Substitutions in an antibody Fv against translation initiation factor IF-1

The target was translation initiation factor IF-1, or a domain of it: MKGNRKRKRKDITRENTRQESLESTKDSAIRVPGIALESLPGNLFTVELTENGHKVVAYLAGKMMKHKIWVLPGDQVTVELSPYDLSRGRIIWRKPEK

The starting Fv, numbered sequentially along each chain, was: VH: QVQLQQSGAELVRPGASVTLSCKASGYTDTDPFIHWVKQTPVHGLEWIGTILPSLDYTAYNQKFKGKAILTAGKSSSTAYMELRSLTSEDSAVYYCTGTSDFVDYWGQGTLVTVSA VL: DVVMTQTPLSLPVSLGDQASISCRSSQSLKDGYGDNDLHWYLQKPGQSPNLLIYKASNRASGVPDRFSGSGSGTDFTLKISRVEAEDLGVYFCSQGSVLPITFGGGTKLEIK

This is the structural model for those sequences.
Amino acid sequence: MKGNRKRKRKDITRENTRQESLESTKDSAIRVPGIALESLPGNLFTVELTENGHKVVAYLAGKMMKHKIWVLPGDQVTVELSPYDLSRGRIIWRKPEK
Amino acid sequence: QVQLQQSGAELVRPGASVTLSCKASGYTDTDPFIHWVKQTPVHGLEWIGTILPSLDYTAYNQKFKGKAILTAGKSSSTAYMELRSLTSEDSAVYYCTGTSDFVDYWGQGTLVTVSA
Amino acid sequence: DVVMTQTPLSLPVSLGDQASISCRSSQSLKDGYGDNDLHWYLQKPGQSPNLLIYKASNRASGVPDRFSGSGSGTDFTLKISRVEAEDLGVYFCSQGSVLPITFGGGTKLEIK
């Protein structure tokens, strides 16, 4: 009589959304919206930034990996850009399912 | 070659504000991040914050929120940092730096002296 | 914040000596690309810092091959195989793996 249920994708996404949407953290990082285009070897993704069409190669943030949040082509994501390389970033959020 | 030219030294009174500028020249096709760094003998090098002018996005070190305000003029290739409510602890050399494709360019630094 | 600890704080040398500077981080600097986001700078007297080594082991353009960087995770080393007068100044390590960007306290390379 114990719940051995895995977390639903939606619940994990909501937690990430709350953490990402805090206004004070918006000023402490360079975070931009994007669309995942394709998976690459090594758990990387090509992401197109929606505001300027620039393409970056991004990896999933450790918290997303820990919670097994998958990113598929077409997913809307938020990318935290590397401060040393505009072509690199870290996916910190994925838009929840409808 | 990309160069970052910073505005000249500032001597200011406590409580005032100052705006430092950082103009990029030697244009490339990439839009660099512009970082601001404070240097003092006591604390060494401290990252203040970063601006990406093409998207008008900023990130700040929590230590400098409310002290520093980063802006940029897209057409002028100039980044600005306003330092507010100056105290003697704000006396420092302030650098701007631009990073593009692992190439790292530093301005010459701007000395700010806060004196009663 | 990631703390960057450099040793030694002062490194007196004779010209032609080998020099070695250590930088330790309070957490791993290895990112999701497999790179170590650790960088080395030299600030010569009266100048701004200049990049020497990026991503732990890659020399920046124009940096002589007597400079080498090594290490992974939390422990990093900068070596100068034969010190020249133009190498004198303060060396800093920095990390960009986690915001805020943080720097080591510096190592002053100076003549005995």

All structures and outcomes here were predicted by computation, and none was measured.

The first variant was heavy-chain F33S+Y57S. Phe33 lay against target Ile30, Leu81, Ser82, Pro83 and Leu86, while Tyr57 covered target Ile30, Arg31 and Val32 and hydrogen-bonded to Glu51. Predicted affinity was about the same, and the starting design remained the baseline. The variant could not be placed reliably on the target, so it was unclear why losing both rings cost so little.

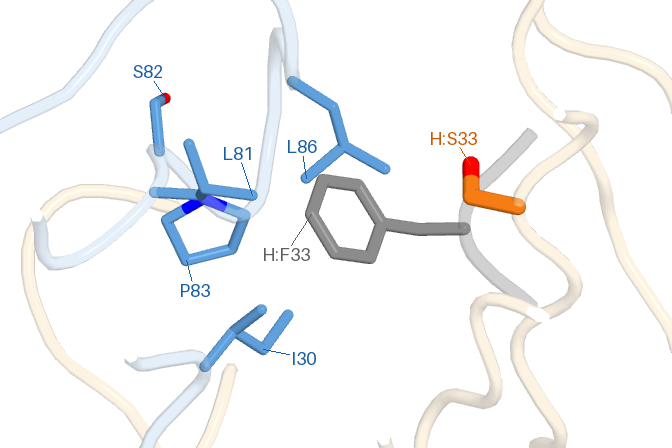
Heavy-chain F33S beside target Ile30, Pro83 and Leu86, with the old side chain gray, the new one orange and target residues blue. Here and below, any dashes link polar atoms that lie close in one sampled model; the text counts only contacts that most of the models share.

Heavy-chain L52I+T58P was combined with light-chain D35V+L99D. Heavy-chain Leu52 rested on target Leu86, and Thr58 grazed the target around Asp27; light-chain Asp35 formed a salt bridge with target Arg88, and Leu99 touched target Ala29. This variant was expected to be a weaker binder and was dropped. Its binding geometry was uncertain, but removing the salt bridge and putting a charge at a nonpolar contact were both plausible costs.

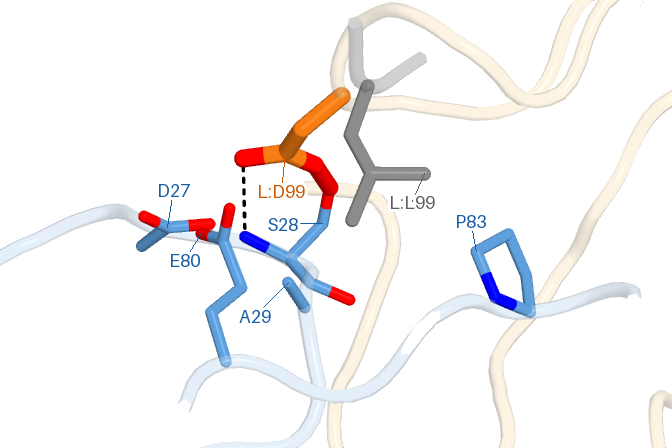
Light-chain L99D with target Asp27, Ser28, Ala29, Glu80 and Pro83.

Light-chain Y33F removed the hydroxyl from a tyrosine that sat against target Leu44, Val57, Tyr59 and Arg88 and hydrogen-bonded to the backbone of Val57 and Gly89. The substitution was predicted to boost binding, and this variant became the baseline. Phe33 lost the hydrogen bonds but kept the packing and added target Ala58. The site probably rewarded the ring itself, with the hydroxyl's bonds failing to repay the cost of taking it out of water.

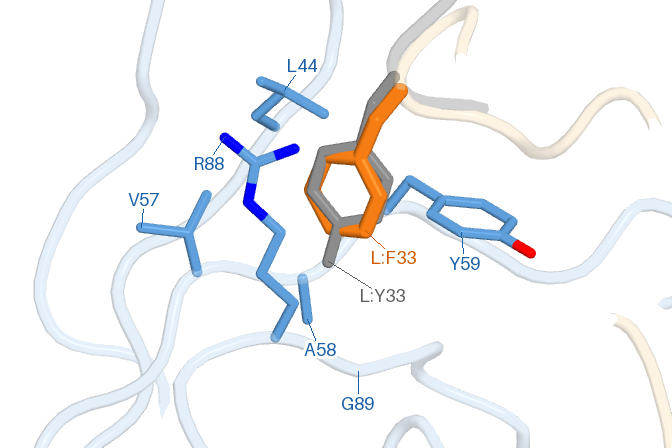
Light-chain Y33F among target Leu44, Val57, Ala58, Tyr59, Arg88 and Gly89.

Heavy-chain F33T+Y57K replaced the phenylalanine on target Ile30 and the Pro83 loop, along with the tyrosine on target Ile30 to Val32, now hydrogen-bonded to the Arg31 backbone. Predicted affinity hardly moved, and the baseline stayed. Thr33 retained only target Leu86, and Lys57 only target Val32, suggesting that these two rings together contributed less than their broad contacts implied.

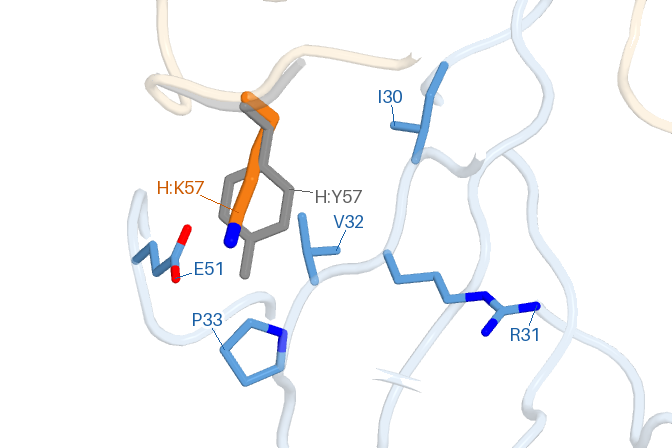
Heavy-chain Y57K near target Ile30, Arg31, Val32 and Glu51.

Light-chain G32M+S94K enlarged a glycine that lightly touched target Leu44 and Tyr59 and a serine that hydrogen-bonded to target Tyr84. Predicted affinity decreased sharply, and neither substitution was kept. No dependable model of the complex emerged. Methionine may have disturbed the loop carrying light-chain Phe33, or lysine may have crowded target Tyr84.

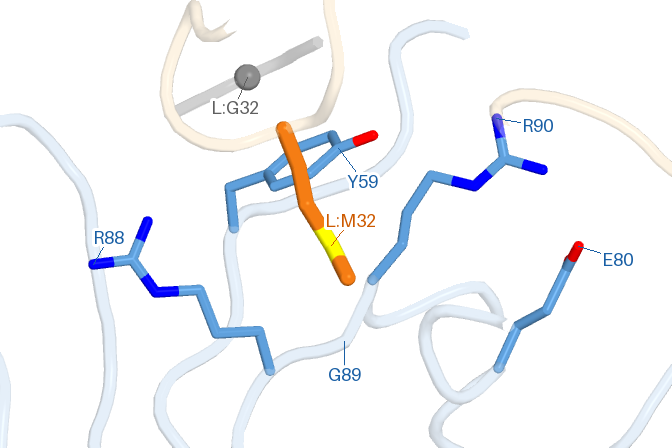
Light-chain G32M, overlaid on the earlier design's pose, with target Tyr59, Arg88, Gly89 and Arg90.

Heavy-chain F33Y+H35N altered two neighbors of target Pro83: Phe33 lay across the surrounding loop, and His35 both touched the proline and hydrogen-bonded to its backbone. The pair was predicted to diminish binding and was set aside. Tyr33 kept the ring's contacts and gained a hydrogen bond to the backbone of target Ser82, but Asn35 scarcely reached Pro83. Losing the histidine's hold probably outweighed the new bond, although the substitutions were not tested separately.

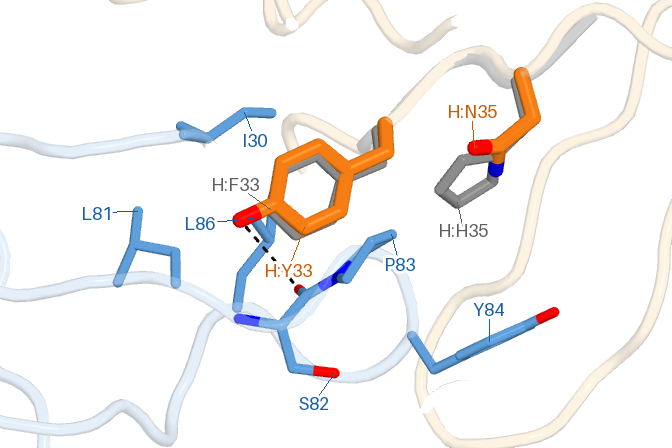
Heavy-chain F33Y+H35N with target Ile30, Ser82, Pro83, Tyr84 and Leu86.

Heavy-chain Y57Q came with light-chain G96V. Tyr57 lay along target Ile30 to Val32 and bonded to the Arg31 backbone, whereas Gly96 only skimmed target Pro83 and Tyr84. Predicted affinity increased, and both substitutions entered the baseline. Gln57 still touched target Ile30 and Val32, while Val96 settled against target Tyr84, as did heavy-chain His35 and Asp104. A snugger enclosure of that tyrosine was a likely reason, though the glutamine may have contributed.

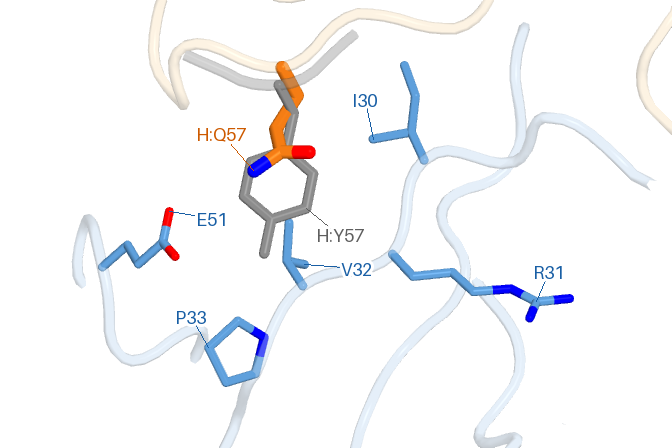
Heavy-chain Y57Q beside target Ile30, Arg31, Val32 and Glu51.

Heavy-chain T99M lengthened a residue resting on target Tyr84. The variant was expected to bind about as well as the baseline and was not adopted. Met99 kept the contact, and heavy-chain Ser100 gained a backbone hydrogen bond to the tyrosine. However, heavy-chain His35 and Asp104 came off it and Phe102 left target Asp85, so gains and losses may have cancelled.

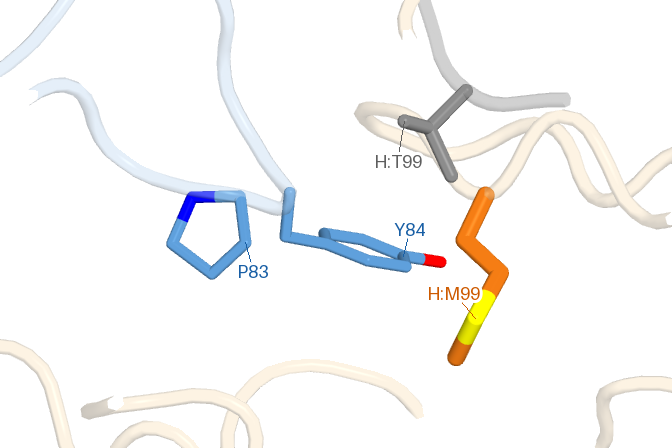
Heavy-chain T99M with target Pro83 and Tyr84.

Heavy-chain L52I was paired with light-chain G32R. Leu52 touched target Ile30 and Leu86, and Gly32 sat at the edge of target Leu44 and Tyr59. Predicted affinity decreased, leaving the baseline in place. Ile52 kept both partners and Arg32 lay on target Tyr59. New polar contacts formed elsewhere, including a salt bridge from light-chain Lys55 to target Asp85, but heavy-chain His35 lost its hold on target Pro83. The arginine may have shifted the Fv enough to break that anchor.

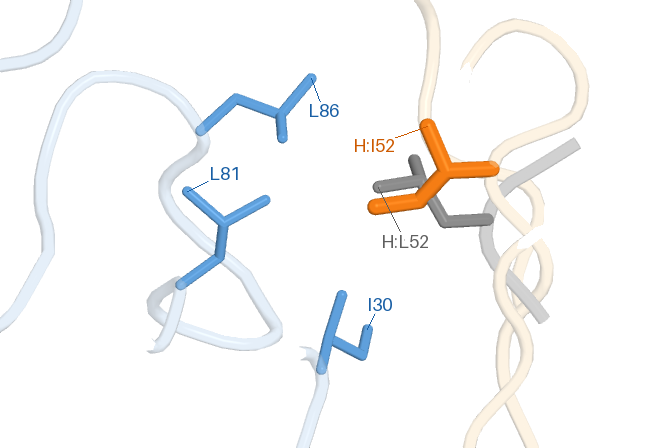
Heavy-chain L52I with target Ile30, Leu81 and Leu86.

Another variant joined heavy-chain A59W+F102H to light-chain G32V+F33A. In the heavy chain, Ala59 fitted against target Ser28 to Ile30 and Phe102 against target Asp85; in the light chain, Gly32 bordered the target patch around Leu44 and Tyr59 that Phe33 occupied. It was expected to be a much weaker binder and was discarded. Its placement was too uncertain to give contacts, but losing the light-chain ring and adding bulk at two small residues were likely liabilities.

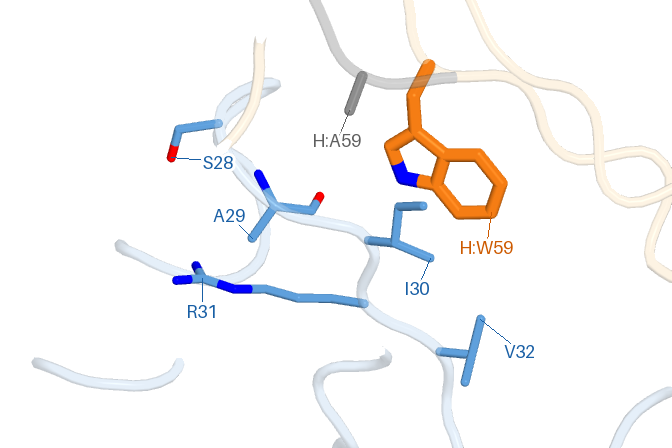
Heavy-chain A59W alongside target Ser28 to Val32.

Heavy-chain L52I+D101K changed the leucine on target Ile30 and Leu86 and an aspartate with no consistent target contact. The pair was predicted to boost binding and was carried forward. Ile52 kept the same partners, and Lys101 found no stable one. Light-chain Leu99 gained target Ile30 as heavy-chain Phe33 lost it, and heavy-chain His35 lost some packing. These contacts did not explain the gain. Relief of charge repulsion was possible, since heavy-chain Asp101 had been near target Asp85 in the starting design.

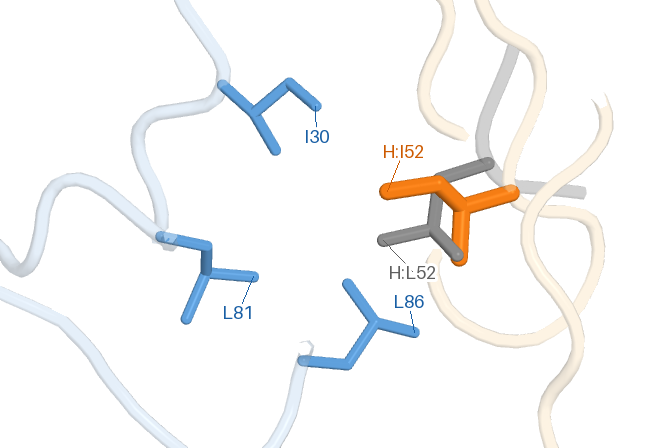
Heavy-chain L52I next to target Ile30, Leu81 and Leu86.

Heavy-chain F33S+S54K+F102S was tried with light-chain S97F. Heavy-chain Phe33 now rested on target Pro83 and Leu86, Ser54 grazed target Asn52, and Phe102 had no lasting contact; light-chain Ser97 just reached target Pro83. The variant was expected to be a stronger binder and became the baseline. Ser33 hydrogen-bonded to the backbone of target Pro83, and the Ser102 backbone bonded to that of target Tyr84, against which heavy-chain His35 and light-chain Ile101 now packed. Lys54 had no steady partner, and Phe97 only brushed target Tyr59. The serines may have let the target loop sit closer, but no substitution was isolated, and F33S had brought no gain in its earlier pairing.

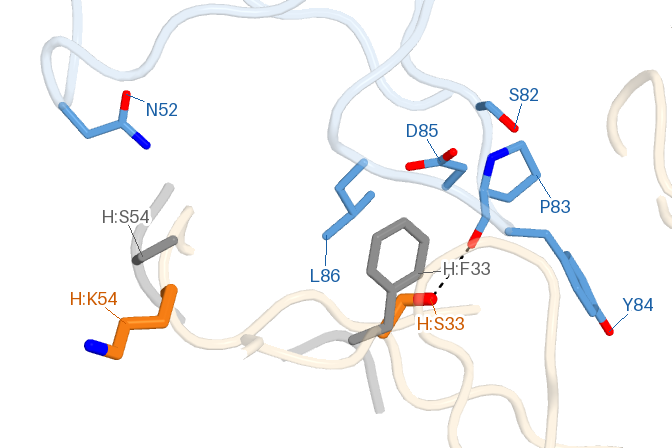
Heavy-chain F33S+S54K with target Asn52 and Ser82 to Leu86.

Heavy-chain D31N neutralized a residue in glancing contact with target Leu86. Predicted affinity was essentially unchanged, so Asp31 stayed. Asn31 only skirted target His54 and Leu86, while heavy-chain Ser33 gained contact with that leucine. The charge apparently mattered little at this edge.

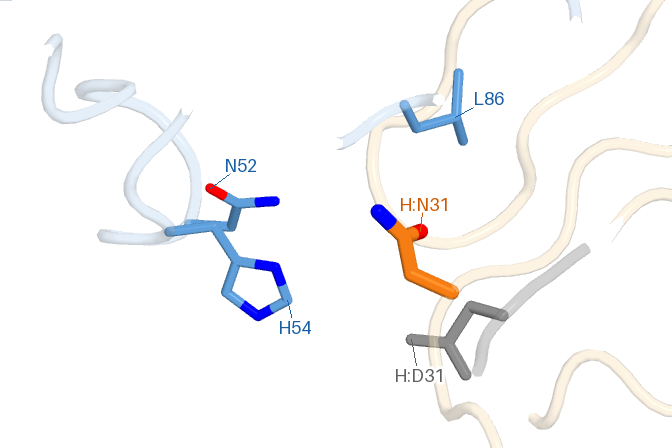
Heavy-chain D31N near target Asn52, His54 and Leu86.

Heavy-chain S100Q replaced a serine that just reached target Tyr84. It was predicted neither to boost nor to diminish binding and was left out. Gln100 made no persistent target contact, so its extra length probably went unused.

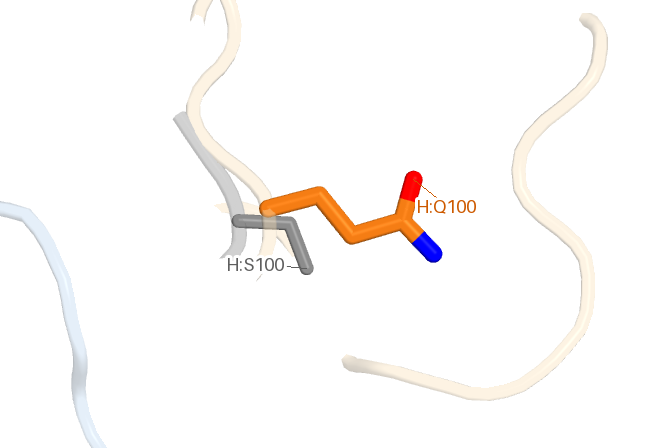
Heavy-chain S100Q, with no target residue close enough to be drawn.

Light-chain G32D changed only the glycine at the rim of target Leu44 and Tyr59. It was predicted to diminish binding greatly, and the glycine was retained. Asp32 packed against and hydrogen-bonded to target Tyr59, but light-chain Asp31 lost that tyrosine and heavy-chain Ala59 lost target Ser28. Variants carrying methionine, arginine or valine here had also lost predicted affinity, albeit alongside other substitutions. The position therefore seemed to need glycine's small size or backbone freedom.

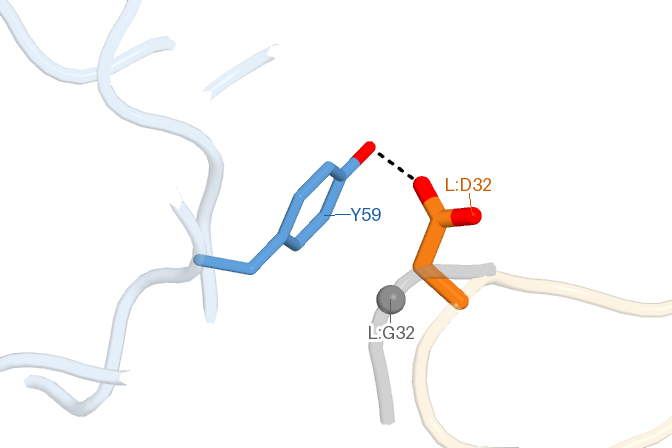
Light-chain G32D beside target Tyr59.

Heavy-chain Q57L+K101S replaced the glutamine on target Val32 and the lysine that now grazed target Tyr84 and Asp85. Predicted affinity held level, and the baseline was kept. Leu57 touched both Ile30 and Val32 of the target, while Ser101 remained marginal. This suggested that position 57 was tolerant and that position 101 did not require a positive charge.

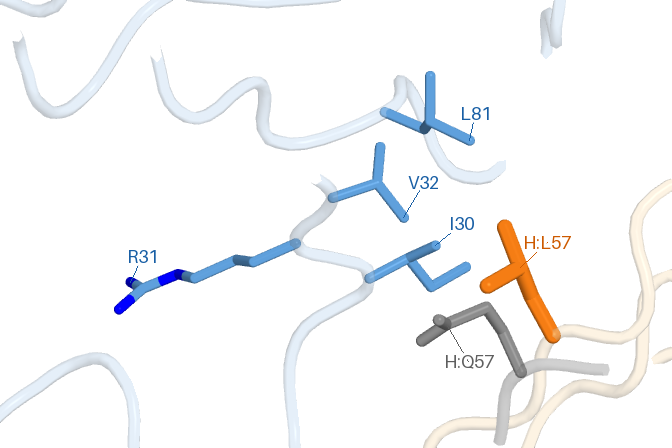
Heavy-chain Q57L with target Ile30, Arg31, Val32 and Leu81.

Light-chain V98R replaced a valine in faint contact with target Arg90. The variant was expected to be a comparable binder and was not kept. Arg98 lay against target Arg90, where repulsion between the positive charges may have offset the added packing.

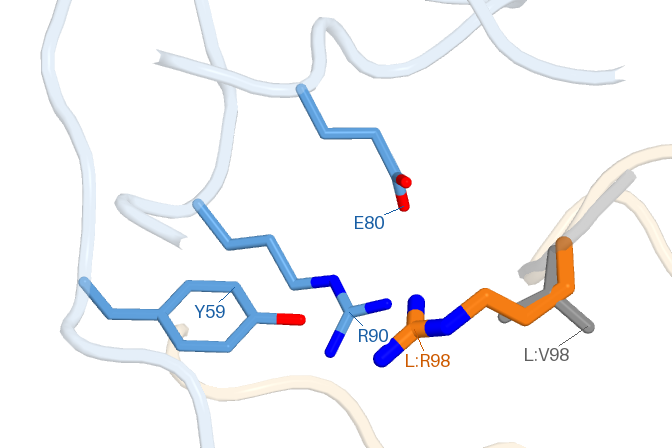
Light-chain V98R with target Tyr59, Glu80 and Arg90.

The best design carried heavy-chain F33S+L52I+S54K+Y57Q+D101K+F102S and light-chain Y33F+G96V+S97F, and was expected to be a far stronger binder than the starting Fv. Its sequence was: VH: QVQLQQSGAELVRPGASVTLSCKASGYTDTDPSIHWVKQTPVHGLEWIGTIIPKLDQTAYNQKFKGKAILTAGKSSSTAYMELRSLTSEDSAVYYCTGTSKSVDYWGQGTLVTVSA VL: DVVMTQTPLSLPVSLGDQASISCRSSQSLKDGFGDNDLHWYLQKPGQSPNLLIYKASNRASGVPDRFSGSGSGTDFTLKISRVEAEDLGVYFCSQVFVLPITFGGGTKLEIK

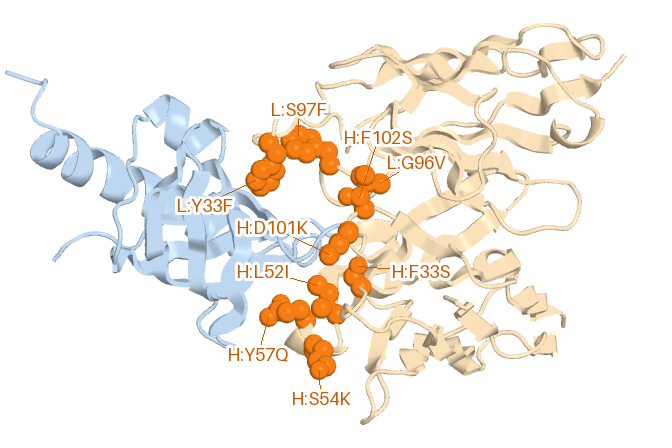
The whole final complex, with the target pale blue, the binder pale orange and side chains that differ from the start as orange spheres.

The predictions favored a binder that held two main parts of this target. One was the patch of target Leu44, Val57, Ala58, Tyr59 and Arg88, which preferred phenylalanine to tyrosine at light-chain position 33, with glycine preceding it and light-chain Asp35 paired with target Arg88. The other was the target loop at Pro83 and Tyr84. Its backbone formed hydrogen bonds with heavy-chain Ser33, His35 and Ser102, while the tyrosine was enclosed by nonpolar light-chain Val96 and Ile101, light-chain His39, and heavy-chain His35, Thr99 and Asp104. In support, aliphatic residues at heavy-chain 52 and light-chain 99 covered target Ile30, and heavy-chain Tyr60 and Lys65 held target Asp27.

Heavy-chain positions 31, 57 and 100 and light-chain 98 appeared tolerant, and a non-acidic residue may have helped at heavy-chain 101. The predictions argued most clearly against replacing light-chain Gly32. On the less direct evidence of combined substitutions, they also disfavored removing the light-chain Phe33 ring, the light-chain Asp35 salt bridge or heavy-chain His35, placing a charge at light-chain 94 or 99, and adding bulk at heavy-chain 59.